The surface covered by the binder lay mostly on helices of a PhoU domain-containing protein from Desulfosarcina, where leucine, methionine, valine and tyrosine side chains sat among several acidic ones.

Target sequence: MLVQSATDETVKPILDGLQGINRYLAMINNRLEMLLLSDLPDYVMTDLVKVYQAEEEASQIVRSLNIYCHKTF

The binder was a nanobody (VHH) of 121 residues, numbered here sequentially rather than by an antibody scheme.

Starting sequence: QVQLQESGGGLVQAGGSLRLSCAASGRTSSILIIGWFRQAPGKEREFVAAITWRGGITNYADSVKGRFTISRDNAKNTVYLQMNSLKPEDTAVYYCAAPSPGSPPSVYDYWGQGTQVTVSS

The predicted pose of the binder on its target:
Amino acid sequence: MLVQSATDETVKPILDGLQGINRYLAMINNRLEMLLLSDLPDYVMTDLVKVYQAEEEASQIVRSLNIYCHKTF
Amino acid sequence: QVQLQESGGGLVQAGGSLRLSCAASGRTSSILIIGWFRQAPGKEREFVAAITWRGGITNYADSVKGRFTISRDNAKNTVYLQMNSLKPEDTAVYYCAAPSPGSPPSVYDYWGQGTQVTVSS
Repeated sequence: MLVQSATDETVKPILDGLQGINRYLAMINNRLEMLLLSDLPDYVMTDLVKVYQAEEEASQIVRSLNIYCHKTF
Repeated sequence: QVQLQESGGGLVQAGGSLRLSCAASGRTSSILIIGWFRQAPGKEREFVAAITWRGGITNYADSVKGRFTISRDNAKNTVYLQMNSLKPEDTAVYYCAAPSPGSPPSVYDYWGQGTQVTVSS
């Protein structure tokens, strides 16, 4: 019934790291969206969309890892 | 694609307020930006405001800053334009629009049918 101390010591640093990464991804997303609303050449905008999509994929990976940590530990 | 449908237009006295809605349907997962544009009779279509879908970052034309507010409700696939302190020069057909996935995001390819806003003095 009280078997959670070792799990807490293992999972908490991982969850803290994921929270930190998620914070940086949010900052990156904010800047990308500001650029997507700006007046830039079409070829730059095309590349920015690709960067934006990569950031979306990274955010989904972090979300999946968070879910895994909460379900497993 | 994406289908866009505006609503909420009408007749209002100067100084009044209106709230426009832009309902999106179809492949809405590909929407990055929704913008509002307007066209008065005999004039060219002009940009009013835009909002990004994920982060809600906004951009406004100078002529509407401080009076209009764009917002979105992603659960309803809807973008709103709250128009306050309306002036006769705001009279126009208002369109919402979105870029297609195959175009640069500065190029709006999907357009609604428009909703008339008339501001009387």

All structures and changes in binding were computed, and none was checked by experiment. Each variant was made from, and compared with, the best design up to that point, termed the working design.

The first substitution, R54W, replaced a CDR2 arginine that formed a salt bridge with target E55 and lay against E56. The predicted outcome for binding was a large loss. No reliable complex was obtained, but a bulky, neutral indole was probably a poor match for these carboxylates.

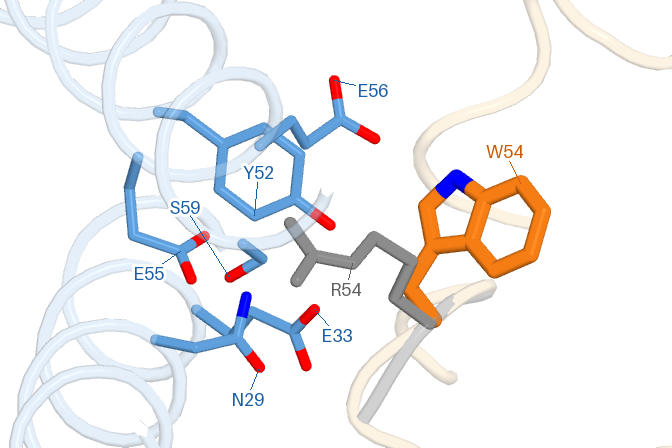
R54W overlaid on the earlier pose near target E55 and E56, with the old side chain gray, the new one orange and target residues blue. Only one of the repeated predictions is pictured each time, with dashes for its possible hydrogen bonds; the text goes by what most predictions agree on, which may be fewer bonds.

L32A shortened a CDR1 leucine that rested on target V49 and Y52. The binder bearing it was predicted to engage the target far less tightly than the working design. It could not be placed with confidence, which suggested that a methyl group was too short to cover this hydrophobic patch.

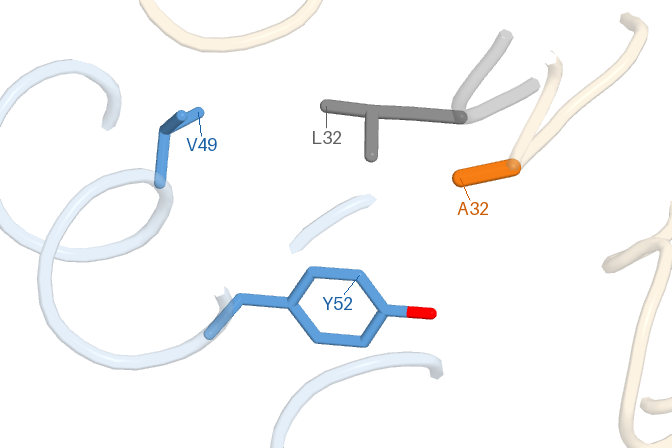
L32A beside target V49 and Y52.

L32N+T52Y+P104Y+S106R altered the same leucine together with binder T52, which hydrogen-bonded to target E33 and touched L37, and two CDR3 residues that met target D42. In the working design, the set shifted predicted binding very unfavorably. The binding mode became uncertain, and with all three loops altered, no single substitution could be blamed.

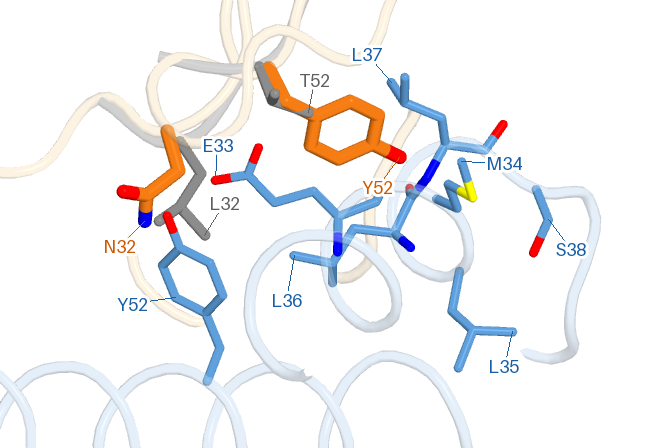
T52Y and L32N overlaid on the earlier pose, near target E33, L36, L37 and Y52.

P105E exchanged a CDR3 proline lying against target M45 and V49. The computed result was a heavy loss of binding. No dependable pose emerged, plausibly because a carboxylate was ill suited to nonpolar neighbors on an already acidic surface.

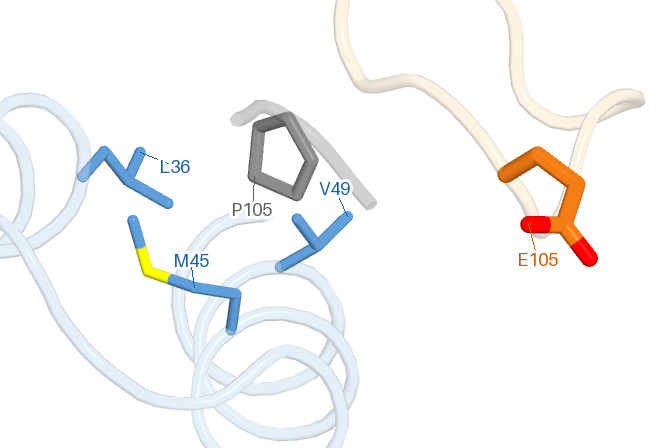
P105E overlaid on the earlier pose, near target L36, M45 and V49.

P99K changed another CDR3 proline, one without a persistent target contact. This binder was predicted to hold the target more tightly, and it became the working design. The lysine found no steady partner either, and binder P105 lost its contact with target V49. The contacts thus left the gain unexplained, although added positive charge or altered loop flexibility may have contributed.

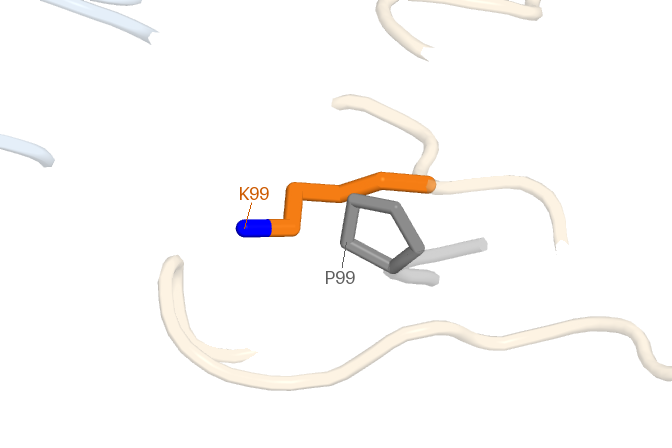
P99K, with no target residue near enough to be drawn.

I57T+P104N replaced a CDR2 isoleucine that touched target E33, M34 and L37, along with a proline that by then had no steady contact. The pair shifted predicted binding favorably and was carried forward. Binder T57 gave up target M34 but stayed against E33 and L37 and added a hydrogen bond to E33, while binder N104 only grazed target D42. Elsewhere, binder R54 traded a hydrogen bond to target S59 for a salt bridge with E56, and binder P105 regained target V49. A hydroxyl beside a carboxylate was chemically reasonable, but neither substitution was tested alone.

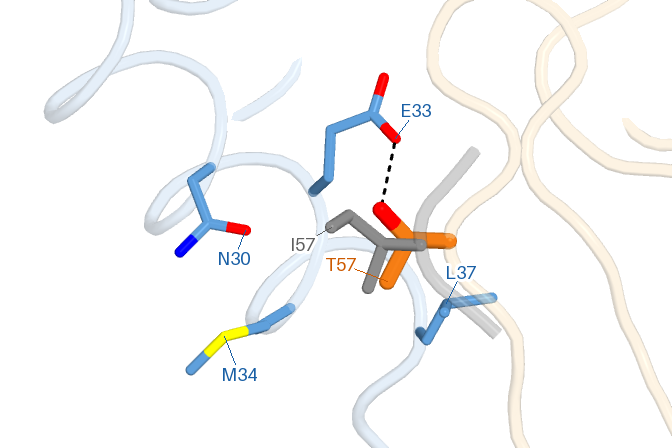
I57T among target N30, E33, M34 and L37.

R54S removed the arginine that now formed salt bridges with target E55 and E56 and lay against Y52. Relative to the working design, the predicted outcome was a loss of binding. Serine made only a hydrogen bond to target E56, apparently an inadequate replacement for the charge and reach of arginine.

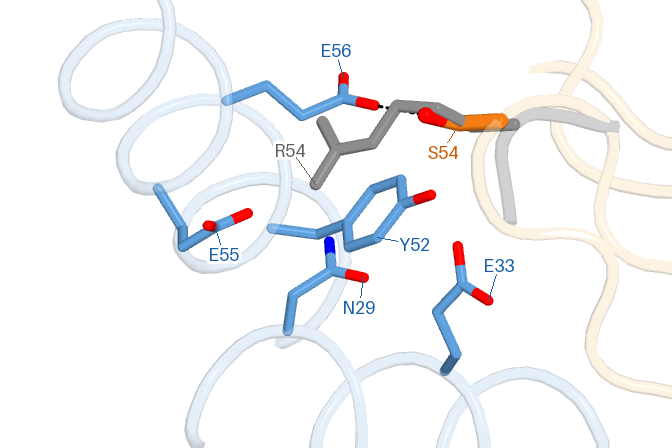
R54S near target Y52, E55 and E56.

I33Y placed an aromatic ring at a CDR1 position that rested on target L36 and L37. The resulting binder was predicted to engage the target much less tightly. Tyrosine retained only target L37, and binder P105 again lost target V49, suggesting that the ring was too large to sit here without disturbing neighboring contacts.

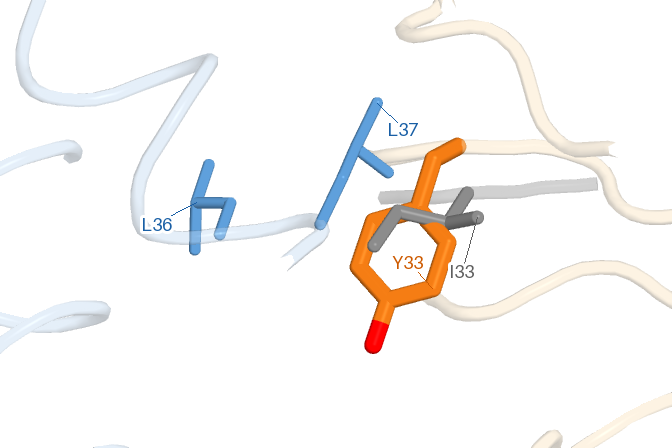
I33Y beside target L36 and L37.

I33P replaced the same isoleucine over the same pair of target leucines. Placed in the working design, it moved computed binding in a strongly unfavorable direction. No trustworthy complex was found; proline, which restricts the backbone and lacks an amide hydrogen, may have distorted the end of CDR1.

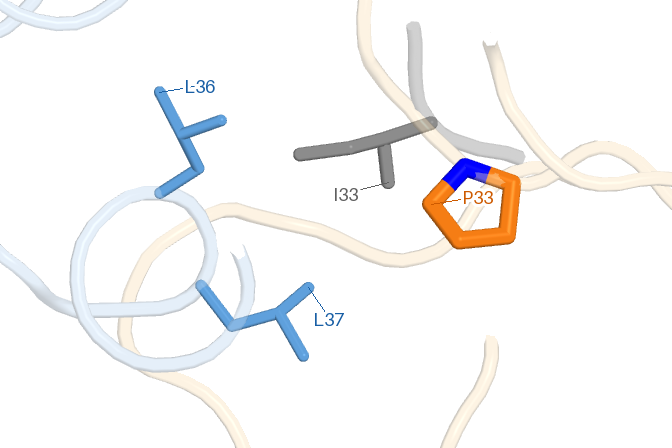
I33P beside target L36 and L37.

R54T put a short, branched residue in place of the arginine spanning target Y52, E55 and E56. The modelled outcome for binding was a loss. Threonine made only glancing contact with target E33, Y52 and E56. Taken with tryptophan and serine, this implied that neither bulk nor a hydroxyl could stand in for a long cationic side chain.

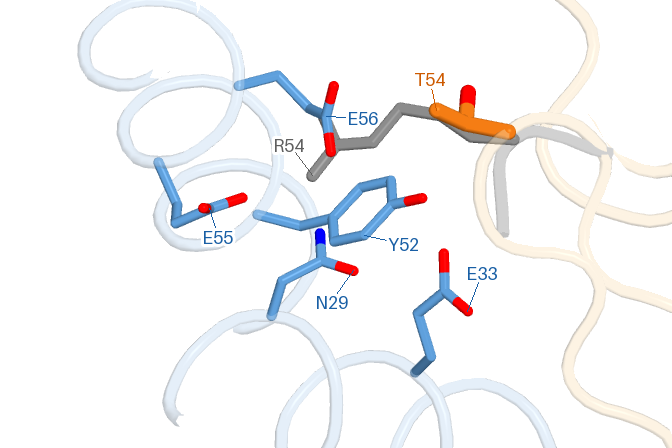
R54T near target E33, Y52, E55 and E56.

T52L exchanged the CDR2 threonine that hydrogen-bonded to target E33 and sat against both E33 and L37. This variant was expected to bind far less tightly than the working design. Its placement was unresolved, but removing the hydroxyl and crowding a carboxylate with a larger nonpolar group offered a likely explanation.

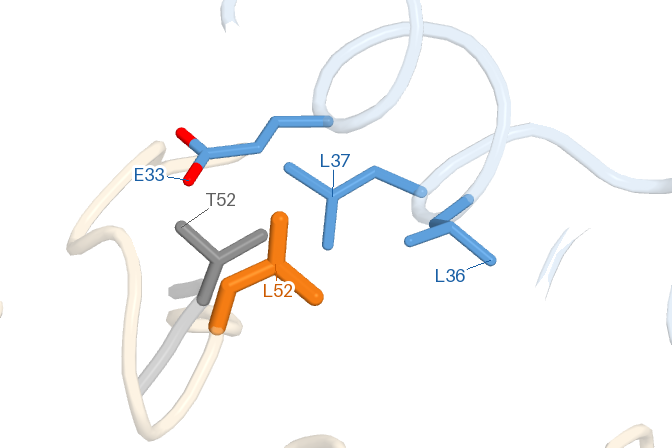
T52L near target E33, L36 and L37.

N104L changed the CDR3 asparagine that lightly brushed target D42. The substitution shifted predicted binding unfavorably. Leucine touched that aspartate just as lightly, while binder P105 lost target V49, so the cost may have arisen indirectly through the seating of the loop.

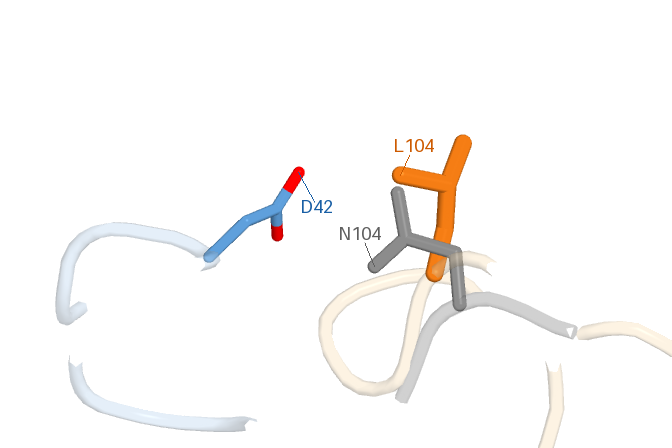
N104L beside target D42.

I33V+R54Q+G56L+P105V altered the isoleucine on target L36 and L37, the arginine paired with target E55 and E56, a CDR2 glycine skimming target E33, and the proline on target M45 and V49. The predicted result was a large loss of binding. Both valines preserved the earlier packing, binder V105 added a backbone hydrogen bond to target D42, and binder L56 remained peripheral. Binder K99 also gained a hydrogen bond to the backbone of target L36, and binder S106 reached target M45. The glutamine, however, merely grazed target E33 and Y52. The missing salt bridges were a plausible contributor, though their share could not be separated.

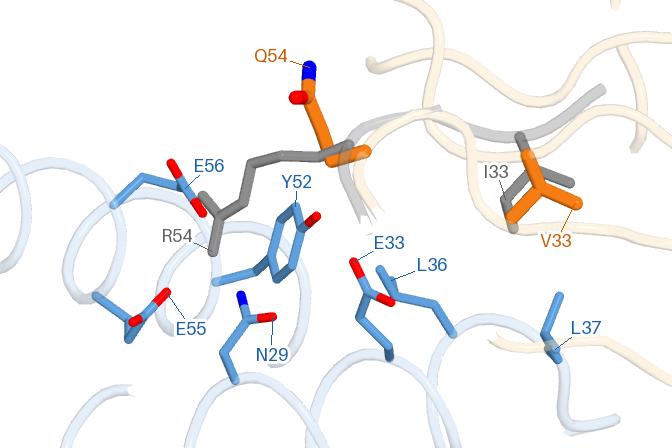
R54Q and I33V with target L36, L37, Y52, E55 and E56.

L32S+I33V+G56Y+N59I changed both hydrophobic CDR1 contacts, which together covered target L36, L37, V49 and Y52, as well as the glycine near target E33 and a CDR2 asparagine against target L37. The binder bearing these was predicted to engage far more weakly. It had no well-defined pose. Shortening binder L32 recalled L32A, although the other substitutions may also have mattered.

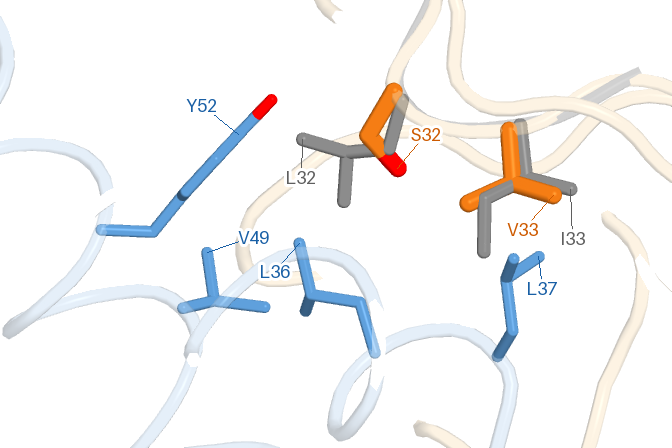
I33V and L32S overlaid on the earlier pose, near target L36, L37, V49 and Y52.

P101A replaced a CDR3 proline in marginal contact with target V49 and Q53. It shifted computed binding favorably and entered the working design. Alanine was equally marginal, but binder S106 now lay against target M45. Removing the proline ring may have allowed the loop to settle better on the target.

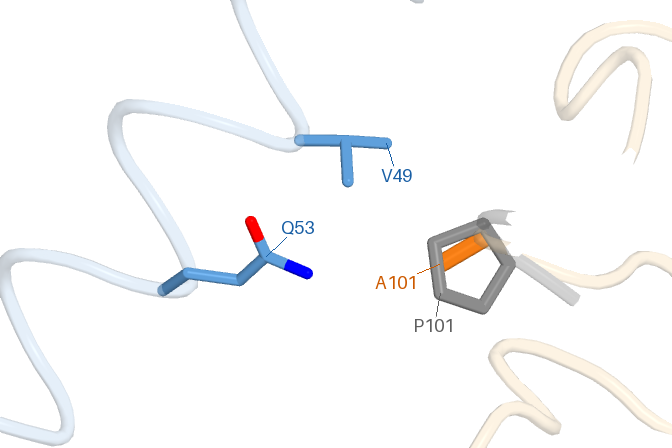
P101A near target V49 and Q53.

I33V, now made alone, removed one carbon from the side chain on target L36 and L37. Predicted binding was essentially unchanged, and the working design kept its isoleucine. Valine maintained both contacts, suggesting that either β-branched aliphatic residue fitted this site.

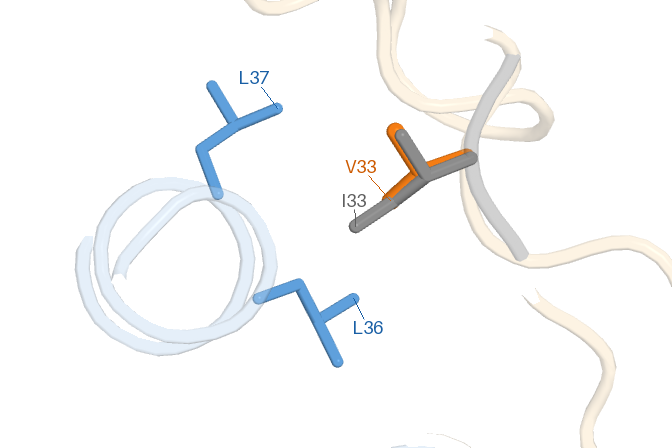
I33V beside target L36 and L37.

T52H+R54H+G55R+T57K replaced three CDR2 residues that hydrogen-bonded to target E33, the glycine through its backbone. It also removed the arginine that paired with target E55 and E56 and by now bonded to the backbone of Y52. This binder was predicted to hold the target much less tightly. No credible complex was obtained, and it appeared that basic side chains alone could not make up for a closely fitted polar network.

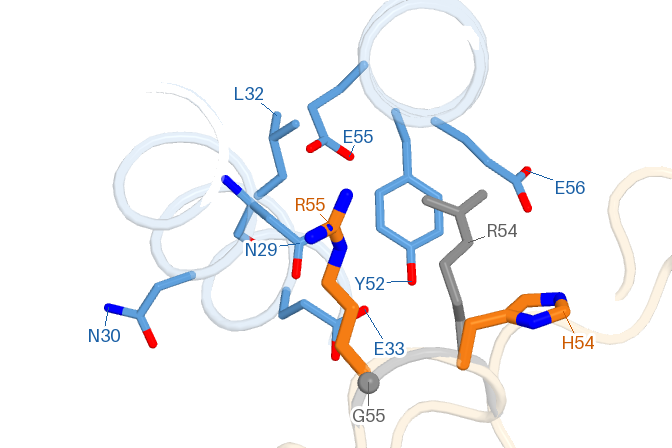
R54H and G55R overlaid on the earlier pose, near target E33, Y52, E55 and E56.

L32R+T58R+A101V+N104G changed the leucine on target V49 and Y52, a CDR2 threonine skimming target L37, the alanine near target V49 and Q53, and the asparagine that now hydrogen-bonded to target D42. Together they shifted modelled binding sharply for the worse. The variant could not be positioned reliably. A charge on the hydrophobic patch and the loss of the asparagine amide were both possible causes.

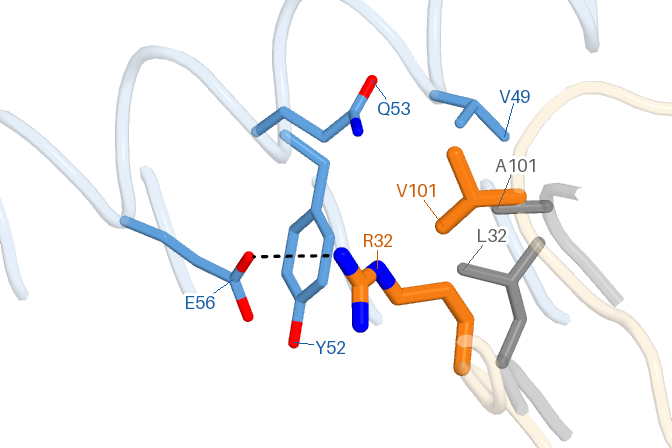
L32R and A101V with target V49, Y52, Q53 and E56.

I33V+T58R+K99R+D109R involved the isoleucine on target L36 and L37, the threonine at the edge of target L37, the lysine then just brushing target M45, and a CDR3 aspartate without a steady partner. The predicted outcome was a gain in binding, and all four were retained. Binder V33 kept both leucine contacts, and binder R99 hydrogen-bonded to the backbone of target L36. Binder R58 stayed peripheral and R109 made no lasting contact, while S106 ceased to pack against target D42 but still hydrogen-bonded to it. Since I33V alone had been neutral, the arginines probably helped, through the new bond or attraction to the acidic surface, though none could be credited individually.

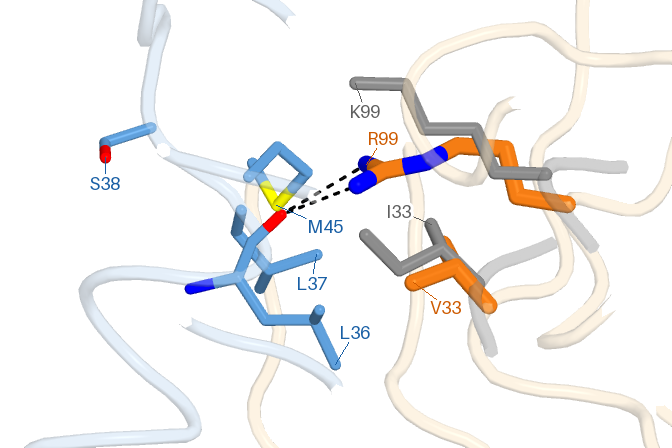
I33V and K99R with target L36, L37, S38 and M45.

This variant was the best overall. It differed from the start by I33V+I57T+T58R+P99R+P101A+P104N+D109R, had a confidently modelled interface, and was predicted to bind far better than the starting design.

Final sequence: QVQLQESGGGLVQAGGSLRLSCAASGRTSSILVIGWFRQAPGKEREFVAAITWRGGTRNYADSVKGRFTISRDNAKNTVYLQMNSLKPEDTAVYYCAARSAGSNPSVYRYWGQGTQVTVSS

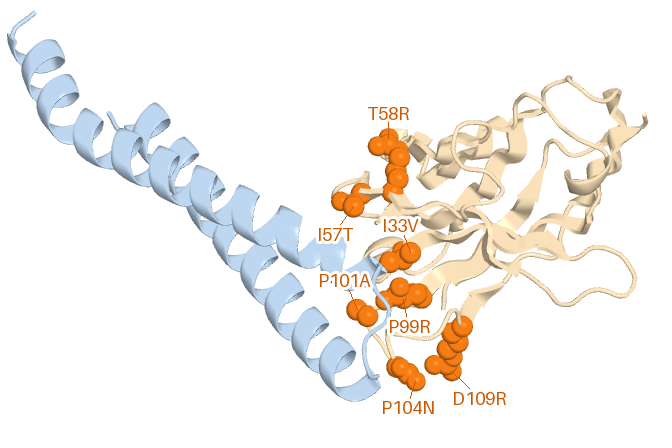
The whole final complex, with the target pale blue, the binder pale orange and side chains that differ from the start as orange spheres.

Overall, the predictions favored a binder that matched the nonpolar residues of this surface closely and supplied polar partners for its acids. The hydrophobic contacts came from leucine at binder position 32, against target L36, V49 and Y52; isoleucine or valine at 33, against target L36 and L37; and proline at 105, against target M45, T46 and V49. Binder R54 provided the length and charge to reach target E55 and E56. Binder T52, T57 and the backbone of G55 hydrogen-bonded to target E33, and the small polar binder residues N104 and S106 did the same for target D42.

Around these contacts, the predictions favored lysine or arginine over proline at binder position 99, alanine over proline at 101 and, less certainly, more positive charge at the periphery. They disfavored shortening binder L32, placing tyrosine or proline at 33, leucine at 52 or 104, or glutamate at 105, and every replacement tried for R54. Added positive charge accompanied a predicted gain only where the hydrophobic contacts and the CDR2 polar network remained intact.